# Stepwise mutation of a minibinder against Cas6/Cmx6

The starting design was an 84-residue minibinder that lay across a strand-rich face of its target, the bacterial type I-MYXAN CRISPR-associated protein Cas6/Cmx6.

Target sequence: MWQETEQKKSIADDSDMAELSFSVNCRELPYDHAYELSSEILNLVPQIKNDNRNSIQTLHGPMSGNGWVRPDSENIPLSKRAKLIMRINKNQIDNIKDIEGKEIMLFGNSLKIGVSKVKNFLIVKDLFCRFVISDNKISEDDFLEKIQMELRNFNVNIKKALCGRSMTINFGQKTVYTRSLMIADLSKEESLKLQEEGVGEKKLYGCGIFLPHKSIDAVNNFKED

Starting binder sequence: MKVRALFLAVSPDDDDDDDEIEFISVDMDVKDPAELIEKLDKVFEKENLFPLEADIEPFGPGDPEFPELLKALFIFMRREFKNE

Structure prediction before any mutation:
């Protein structure tokens, strides 16, 4: 006897956390802007620090140059659809919405914060994090083991993972080392918990934040029904 | 050459009130940068998605044209942003 075991996308409506998504008006920024962006946001709403699950994502845009060599001189363009996204305890959302309408300056570029929307988490089986904090000389295996130990604290077990490119990001006068990480085949409960908790340090600076992921195989056939 | 392009994309609802954001890995086999753009056009049309962020990772043998593929990806992204 067989059963269809399809996991469909769903929306978590019973979490005490949510995504707070602000429209933004900003033409371009350096690719590496997490520290400066988050520093300005934290100046506006320092109370975000009051819950250690809270996070602030980077603004998203295409990579400048290539992933292993970054030209110093080139900003990335931002879409008109760019969002400033935070994961916030629901009890703080009204206070944090006060940044609507404010303007900050980043690298000589204006960023205007627009209206916000509150969204529940999208529950999918696969999650990806661009920037997971890592030690600068850690092996891939030791990195994954460290992450699994942290995830076990909130009942997430890695069954499938893909560790990706190492990158450094600016953190004031320091650099931090990161690796990308995809974790696949998560249960609904694991997917929600990982999105709520994140992993590692600097979640307020765009690190350790897992987002929904899906794969599209376009190798052999574009005309699928 | 085998290529994985990674995008962060929005999947807007019909009523335009909520944009859902997700990462999308697109696995492709392309011979040159023009074919990369052509295949990405078809993928985003079929999926009804708009790309916000893009990167490319080879996951076959390294190819000396990888920098040209990355440039093509940025041309694709700038075109998409311009056509907003």
């Amino acid at each position: 006897m067989w059963q269809e075991t399809e996991q469909k996308k769903s929306i978590a409506d019973d979490s005490d956390m949510a995504e707070l998504s602000f429209s933004v008006n900003c033409r371009e920024l350096p690719y590496d802007h997490a520290y400066e962006l988050s520093s300005e946001i934290l100046n506006l709403v320092p109370q975000i620090k009051n819950d250690n699950r809270n996070s602030i994502q980077t603004l998203h845009g295409p990579m400048s140059g290539n992933g292993w060599v970054r030209p110093d001189s080139e900003n990335i363009p931002l879409s008109k659809r760019a969002k400033l996204i935070m994961r916030i305890n629901k009890n703080q959302i009204d206070n944090i919405k006060d940044i609507e309408g404010k303007e900050i300056m980043l690298f000589g570029n204006s960023l205007k914060i627009g209206v916000s929307k509150v969204k529940n988490f999208l529950i999918v089986k696969d999650l990806f994090c661009r920037f997971v904090i890592s030690d600068n000389k850690i092996s891939e295996d030791d990195f994954l083991e460290k992450i699994q130990m942290e995830l076990r604290n909130f009942n997430v077990n890695i069954k499938k993972a893909l560790c990706g490119r190492s990158m450094t990001i600016n953190f004031g006068q320091k650099t931090v080392y990161t690796r990308s990480l995809m974790i696949a085949d998560l249960s609904k409960e694991e997917s929600l918990k990982l999105q709520e908790e994140g992993v590692g340090e600097k979640k307020l600076y765009g690190c350790g934040i897992f987002l929904p992921h899906k794969s599209i195989d376009a190798v052999n056939n574009f005309k699928e029904d | 050459m085998k290529v994985r392009a990674l995008f962060l994309a929005v999947s807007p609802d019909d009523d335009d009130d909520d944009d859902e954001i997700e990462f999308i890995s697109v696995d492709m086999d392309v011979k040159d940068p023009a074919e990369l753009i052509e295949k990405l056009d078809k993928v985003f049309e079929k999926e009804n998605l708009f790309p916000l962020e893009a990167d490319i990772e080879p996951f076959g043998p390294g190819d000396p044209e990888f920098p040209e593929l990355l440039k093509a990806l940025f041309i694709f992204m700038r075109r998409e942003f311009k056509n907003e």

None of these binders was made or assayed; all structures and binding effects were computed.

Binder strand 2 paired with the target backbone from Pro212 to Val219, setting binder Phe23 against target Phe128, Leu211 and His213. On strand 3, binder Glu53 and Asp55 formed salt bridges with target Arg130, while helix 2 covered target Pro62. Each step mutated the parent, meaning the best binder so far.

## Step 1: D16Y

Binder Asp16, in an acidic loop, only grazed target Lys117. The predicted status of D16Y was improved affinity over the parent.

Tyr16 lay against target Lys80 and Arg81, probably because its ring suited their long aliphatic stems. Nearby, the backbone of binder Asp13 gained a hydrogen bond to target Arg81, and binder Asp17 paired with target Lys117. This design became the parent.

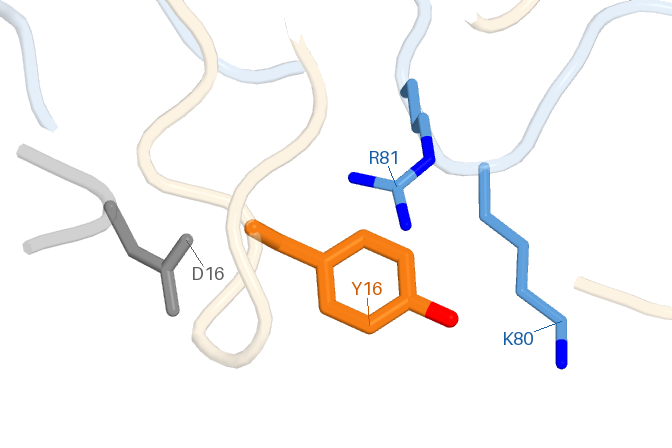
D16Y beside target Lys80 and Arg81, with the old side chain overlaid in gray, the new one in orange and target residues in blue. The close-ups each come from a single predicted structure, whose polar contacts are dashed; a bond that most other predictions lack is treated as absent in the text.

## Step 2: D18T+E53Q+A54S

Binder loop residue Asp18 formed salt bridges with target Arg81 and Lys83. On strand 3, Glu53 engaged target His60 and Arg130, and Ala54 bonded backbone to backbone with target Met63. With these mutations, the binder was predicted to bind far worse.

Thr18 lost steady contact, Gln53 rested on target His60 and Met63 without a salt bridge, and Ser54 lost the backbone bond. Removing acids from a basic surface was a likely cost, though no mutation was isolated.

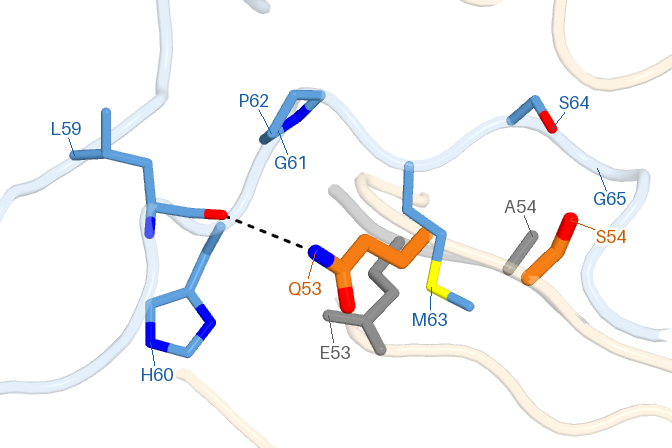
E53Q and A54S beside target Leu59 through Gly65.

## Step 3: E20Q+E22K+F74Y

On binder strand 2, Glu20 brushed target Leu122 and Glu22 lay against target Pro212 and Lys214; on helix 2, Phe74 met target Pro77. On this prediction, the combination would weaken binding.

Gln20 gained hydrogen bonds to target Glu19 and Leu122, but Lys22 kept only target Pro212, and Tyr74 had no lasting partner. Repulsion between binder Lys22 and target Lys214 may have contributed.

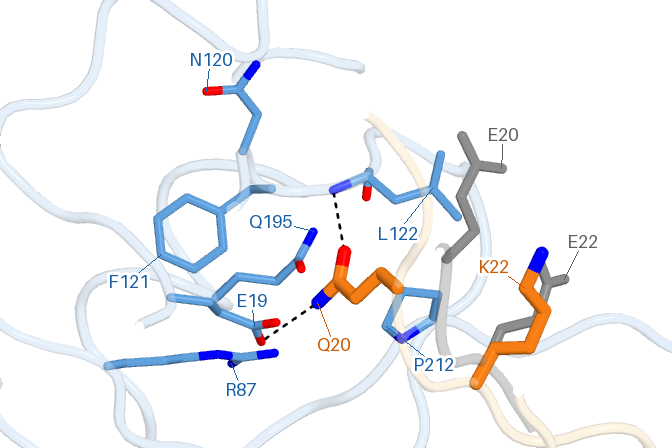
E20Q and E22K near target Glu19, Leu122 and Pro212.

## Step 4: F81D

Binder Phe81, on helix 2, nestled among target Pro62, Pro77, Leu78 and Ser79. F81D left computed affinity diminished versus the parent.

Asp81 held none of these contacts. A short, charged side chain was presumably a poor replacement for a ring on this largely nonpolar patch.

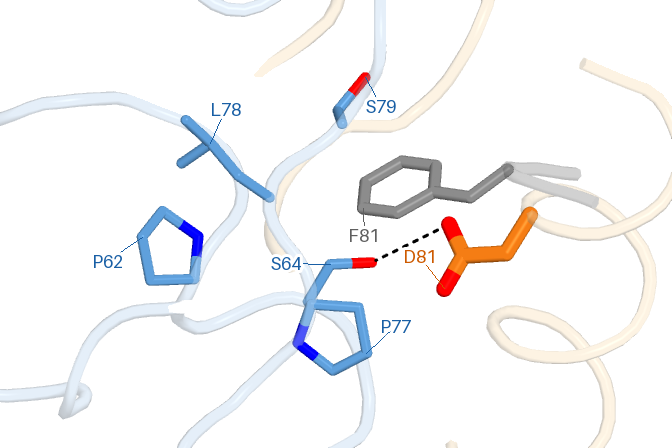
F81D near target Pro62, Pro77, Leu78 and Ser79.

## Step 5: I56L

Binder Ile56, on strand 3, made only glancing contact with target Arg165. With I56L, the binder was expected to bind worse.

Leu56 remained equally peripheral, and elsewhere binder Asp19 lost a salt bridge to target Lys119. The local contacts did not explain the result.

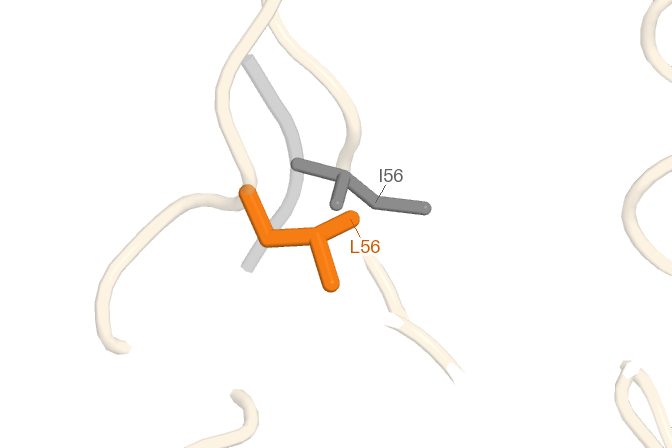
I56L, with no target residue near enough to draw.

## Step 6: D13S+L52I+E53M

Binder Asp13 in the loop and Leu52 on strand 3 both contacted target Arg81, while Glu53 hydrogen-bonded to target His60 and paired with target Arg130. On this prediction, the mutations would make binding weaker.

Ser13 lost its backbone bond, and Ile52 shifted to target Ser79. Met53 still touched target His60 and Arg130 but lacked the polar bonds, and binder Asp18 lost its salt bridges. Filling the space at position 53 seemed insufficient, although the other mutations may have shared the cost.

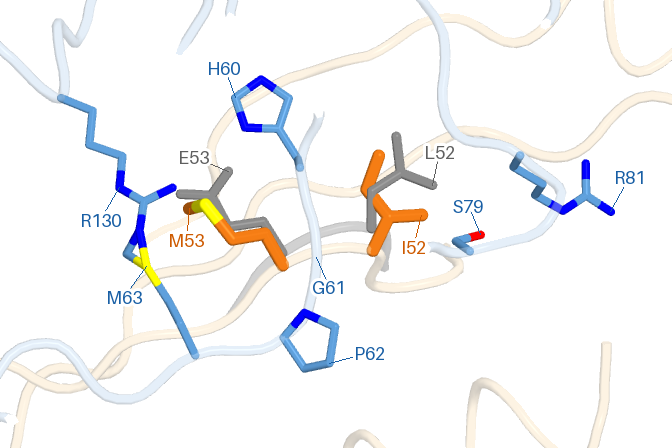
E53M and L52I near target His60, Ser79, Arg81 and Arg130.

## Step 7: K2R+R4Y+F50W

On binder strand 1, Lys2 had no regular partner and Arg4 skimmed target Leu162; Phe50, on strand 3, leaned on target Arg81. The predicted status of this set was greatly diminished affinity.

Arg2 reached target Val219, Tyr4 stayed marginal, and Trp50 remained on target Arg81. Binder Asp13 and Asp18 lost contacts with that arginine, so the larger ring may have disturbed the loop, but its role was not isolated.

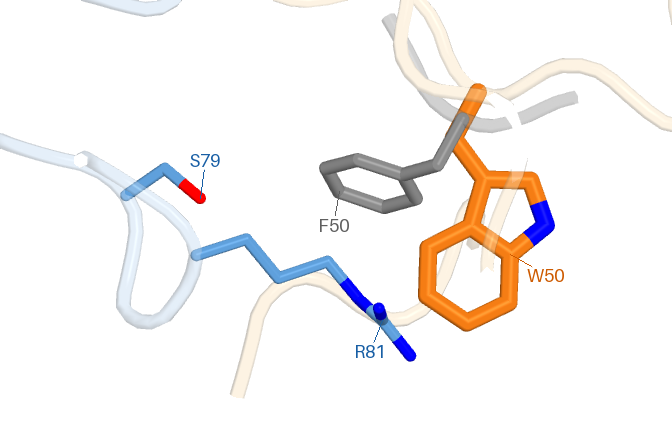
F50W beside target Ser79 and Arg81.

## Step 8: L8V+F23L+L70E

Binder Leu8, on strand 1, touched target His60 and Leu211; Phe23 sat against target Phe128, Leu211 and His213; and Leu70, on helix 2, met target Trp68. So mutated, the binder was predicted to bind far worse.

Val8 no longer reached target Leu211, Leu23 kept the same partners, and Glu70 traded target Trp68 for a hydrogen bond to target Asn66. Thinner hydrophobic packing was a plausible cause, along with the loss of binder Asp18's salt bridges.

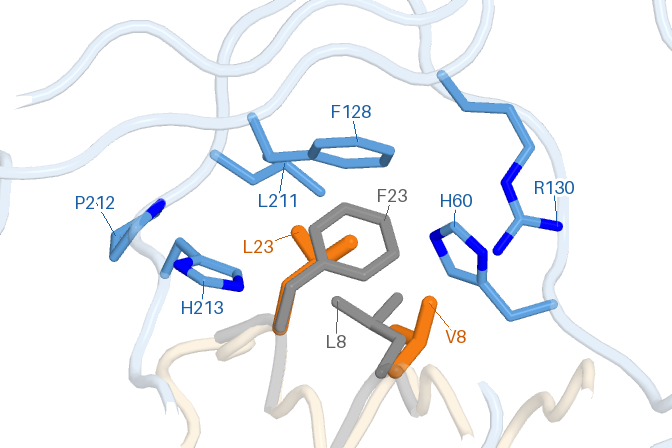
F23L and L8V near target His60, Phe128, Leu211 and His213.

## Step 9: D27N

In the parent, binder Asp27 on strand 2 only brushed target Ala218. On this prediction, D27N would make binding much weaker.

Asn27 nevertheless hydrogen-bonded to target Ser215 and Asp217 and paired with the target backbone at Ile216 and Ala218. These gains left the drop unexplained, although the binder's acidic loop lost contacts with target Arg81 and Lys117.

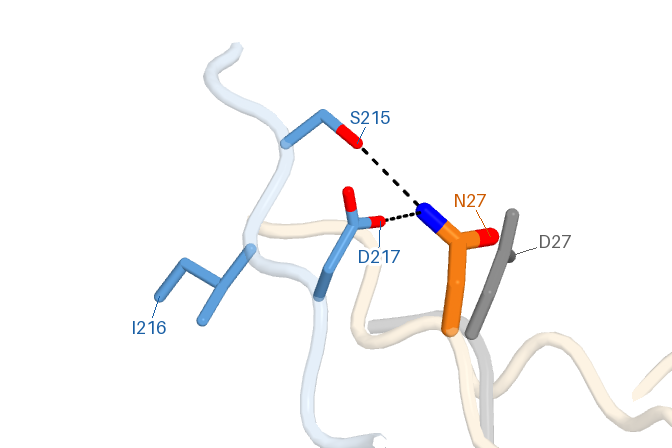
D27N beside target Ser215, Ile216 and Asp217.

## Step 10: F23Y+I56L+L70V

Binder Phe23 lay against target Phe128, Leu211 and His213, Ile56 grazed target Arg165, and Leu70 touched target Trp68. Computed affinity for this combination improved over the parent.

Tyr23 preserved the ring contacts and strand pairing, Leu56 stayed peripheral, and Val70 settled on target Val69. The binder backbone gained bonds from Asp27 to target Val219 and from Glu57 to target Arg165. Since I56L alone had been unfavorable, the benefit probably came from the other mutations or their combination with it. All three were carried forward.

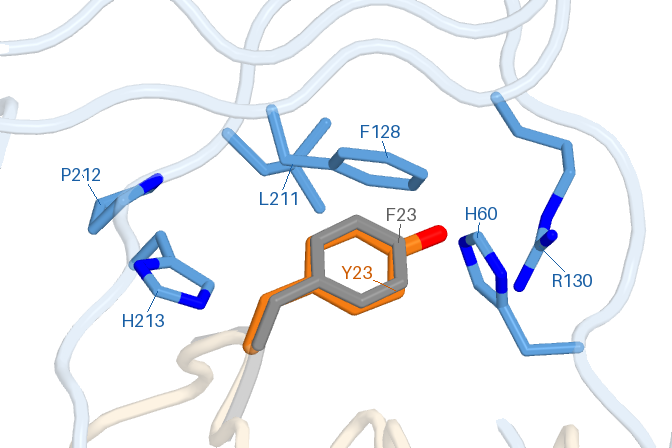
F23Y among target His60, Phe128, Arg130, Leu211 and His213.

## Step 11: P12T+E47D+D63E

In the binder's loops, Pro12 skimmed target Arg81, and Asp63 skimmed target Trp68 and Arg165. Glu47, on helix 1, rested on target Ile216. With these mutations, the binder was expected to bind worse than its new parent.

Thr12 stayed marginal, Glu63 made no steady contact, and Asp47 scarcely reached target Ile216. Shortening residue 47 may have cost packing, and removing proline may have loosened the loop.

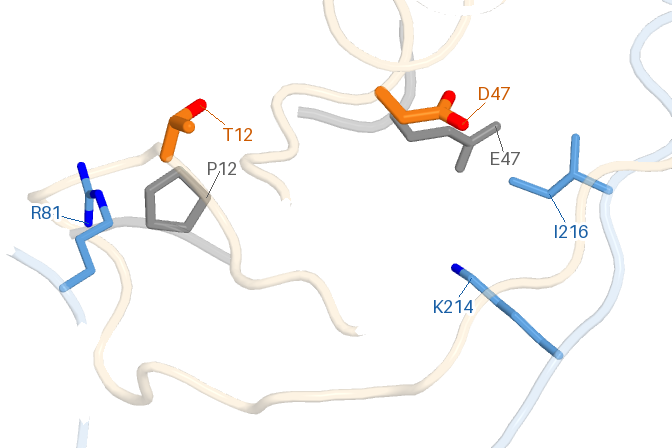
E47D and P12T with target Arg81, Lys214 and Ile216.

## Step 12: D18T+Y23F+E53N

Binder Asp18 paired with target Arg81 and Lys83, Tyr23 covered the patch around target Phe128, and Glu53 engaged target His60 and Arg130. On this prediction, the set would make binding far weaker.

Phe23 retained the ring contacts, but Thr18 and Asn53 lost the salt bridges, with Asn53 moving to target Pro62 and Met63. Binder Ala54 also lost its backbone bond. As in step 2, the missing acids seemed the likeliest cause.

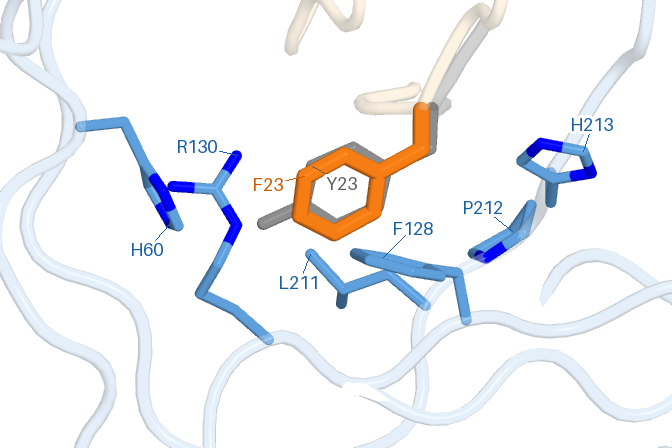
Y23F among target Phe128, Arg130, Leu211 and His213.

## Step 13: L8T+L52P+A54E

Binder Leu8 touched target His60 and Leu211, Leu52 leaned on target Arg81, and Ala54 bonded to the backbone of target Met63. The predicted status of these mutations was sharply diminished affinity.

The binder adopted a different pose, with Pro52 against target Lys214 and Ser215 and neither Thr8 nor Glu54 in steady contact. Proline fits poorly in strands and may have distorted strand 3, though it was not tried alone.

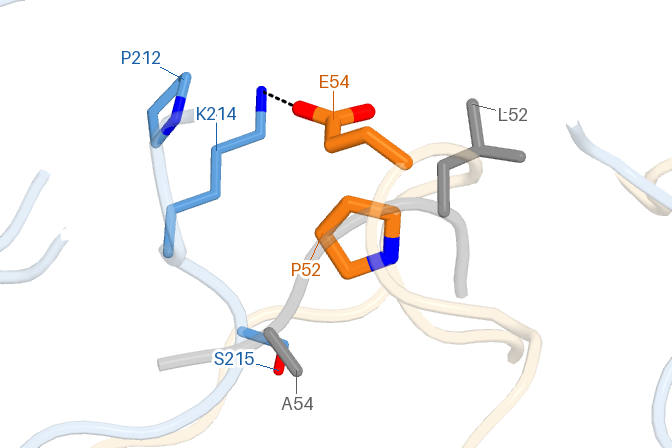
L52P and A54E with target Pro212, Lys214 and Ser215, the old binder overlaid on the new pose.

## Step 14: D18S+E47L+L56I

Binder Asp18 bridged to target Arg81 and Lys83, Glu47 lay on target Ile216, and Leu56 grazed target Arg165. With these changes, the binder was predicted to bind worse.

Leu47 and Ile56 kept the same partners, whereas Ser18 disengaged and binder Tyr16 lost contacts with target Arg81 and Lys83. This again suggested, without proving it, that binder Asp18 anchored the loop.

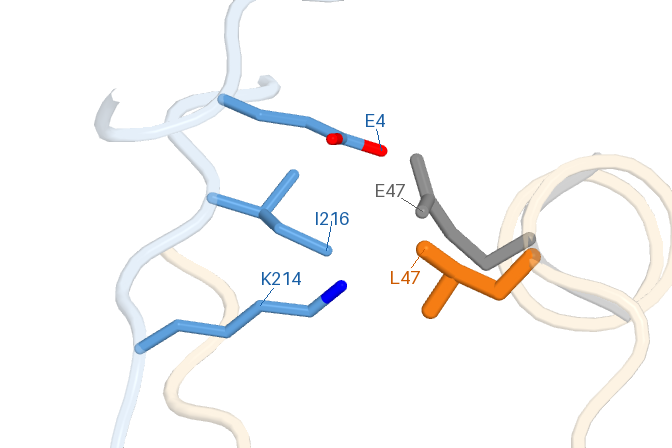
E47L near target Glu4, Lys214 and Ile216.

## Step 15: D55E

Binder Asp55, on strand 3, formed salt bridges with target Arg130 and Arg165. On this prediction, D55E would weaken binding.

Glu55 kept target Arg130 and touched target Ser64 but lost the bridge to target Arg165. With charge unchanged, the extra methylene probably misplaced the carboxylate for engaging both arginines.

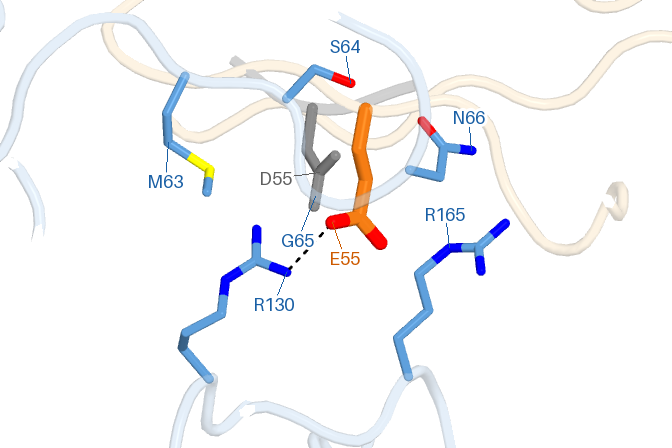
D55E near target Ser64, Arg130 and Arg165.

## Step 16: S25T

Binder Ser25, on strand 2, hydrogen-bonded to target His213 and paired with the target backbone at Lys214 and Ile216. S25T left predicted affinity about level with the parent.

Thr25 preserved those bonds and added packing against target His213. The retained hydroxyl probably explained the tolerance, and the parent was kept.

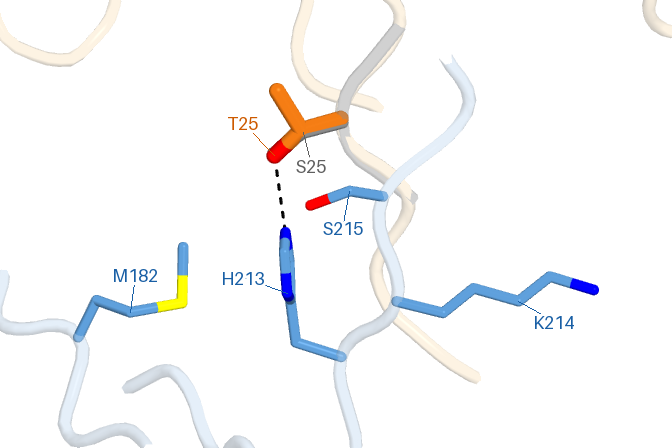
S25T beside target Met182, His213, Lys214 and Ser215.

## The final design

The best design was that of step 10, carrying D16Y+F23Y+I56L+L70V. It was predicted to bind far better than the start, with a confidently modelled interface.

Final binder sequence: MKVRALFLAVSPDDDYDDDEIEYISVDMDVKDPAELIEKLDKVFEKENLFPLEADLEPFGPGDPEFPELVKALFIFMRREFKNE

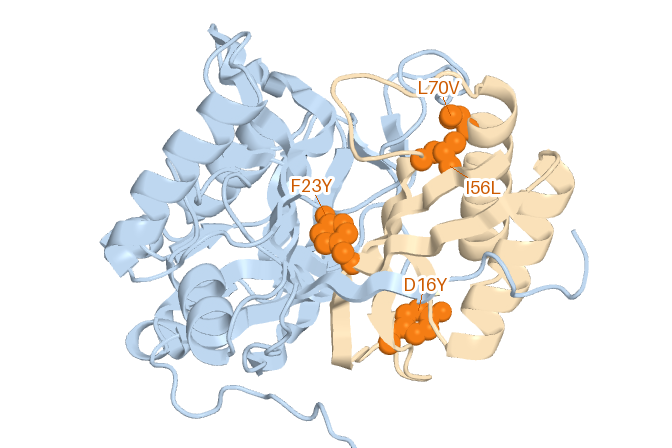
The final complex, with the target pale blue, the binder pale orange and side chains that differ from the start as orange spheres.

## What this target wants from a binder

The predictions favored a binder strand paired along target Pro212 to Val219, with an aromatic ring at binder position 23 (tyrosine in the best design) and serine or threonine at 25. They also favored nonpolar cover from binder Phe81 near target Pro62 and, less certainly, binder Leu8 near target Leu211.

Basic target patches were best matched by well-placed binder acids: Asp18 for target Arg81 and Lys83, Glu53 for target Arg130, and the short Asp55 for target Arg130 and Arg165. Evidence for positions 18 and 53 came only from combined mutations. At binder position 16, tyrosine against target Lys80 and Arg81 was preferred to aspartate.

The predictions argued against neutralizing the anchoring acids, lengthening binder Asp55, replacing binder Asp27 with asparagine, putting an acid at position 81 and, probably, placing proline in strand 3.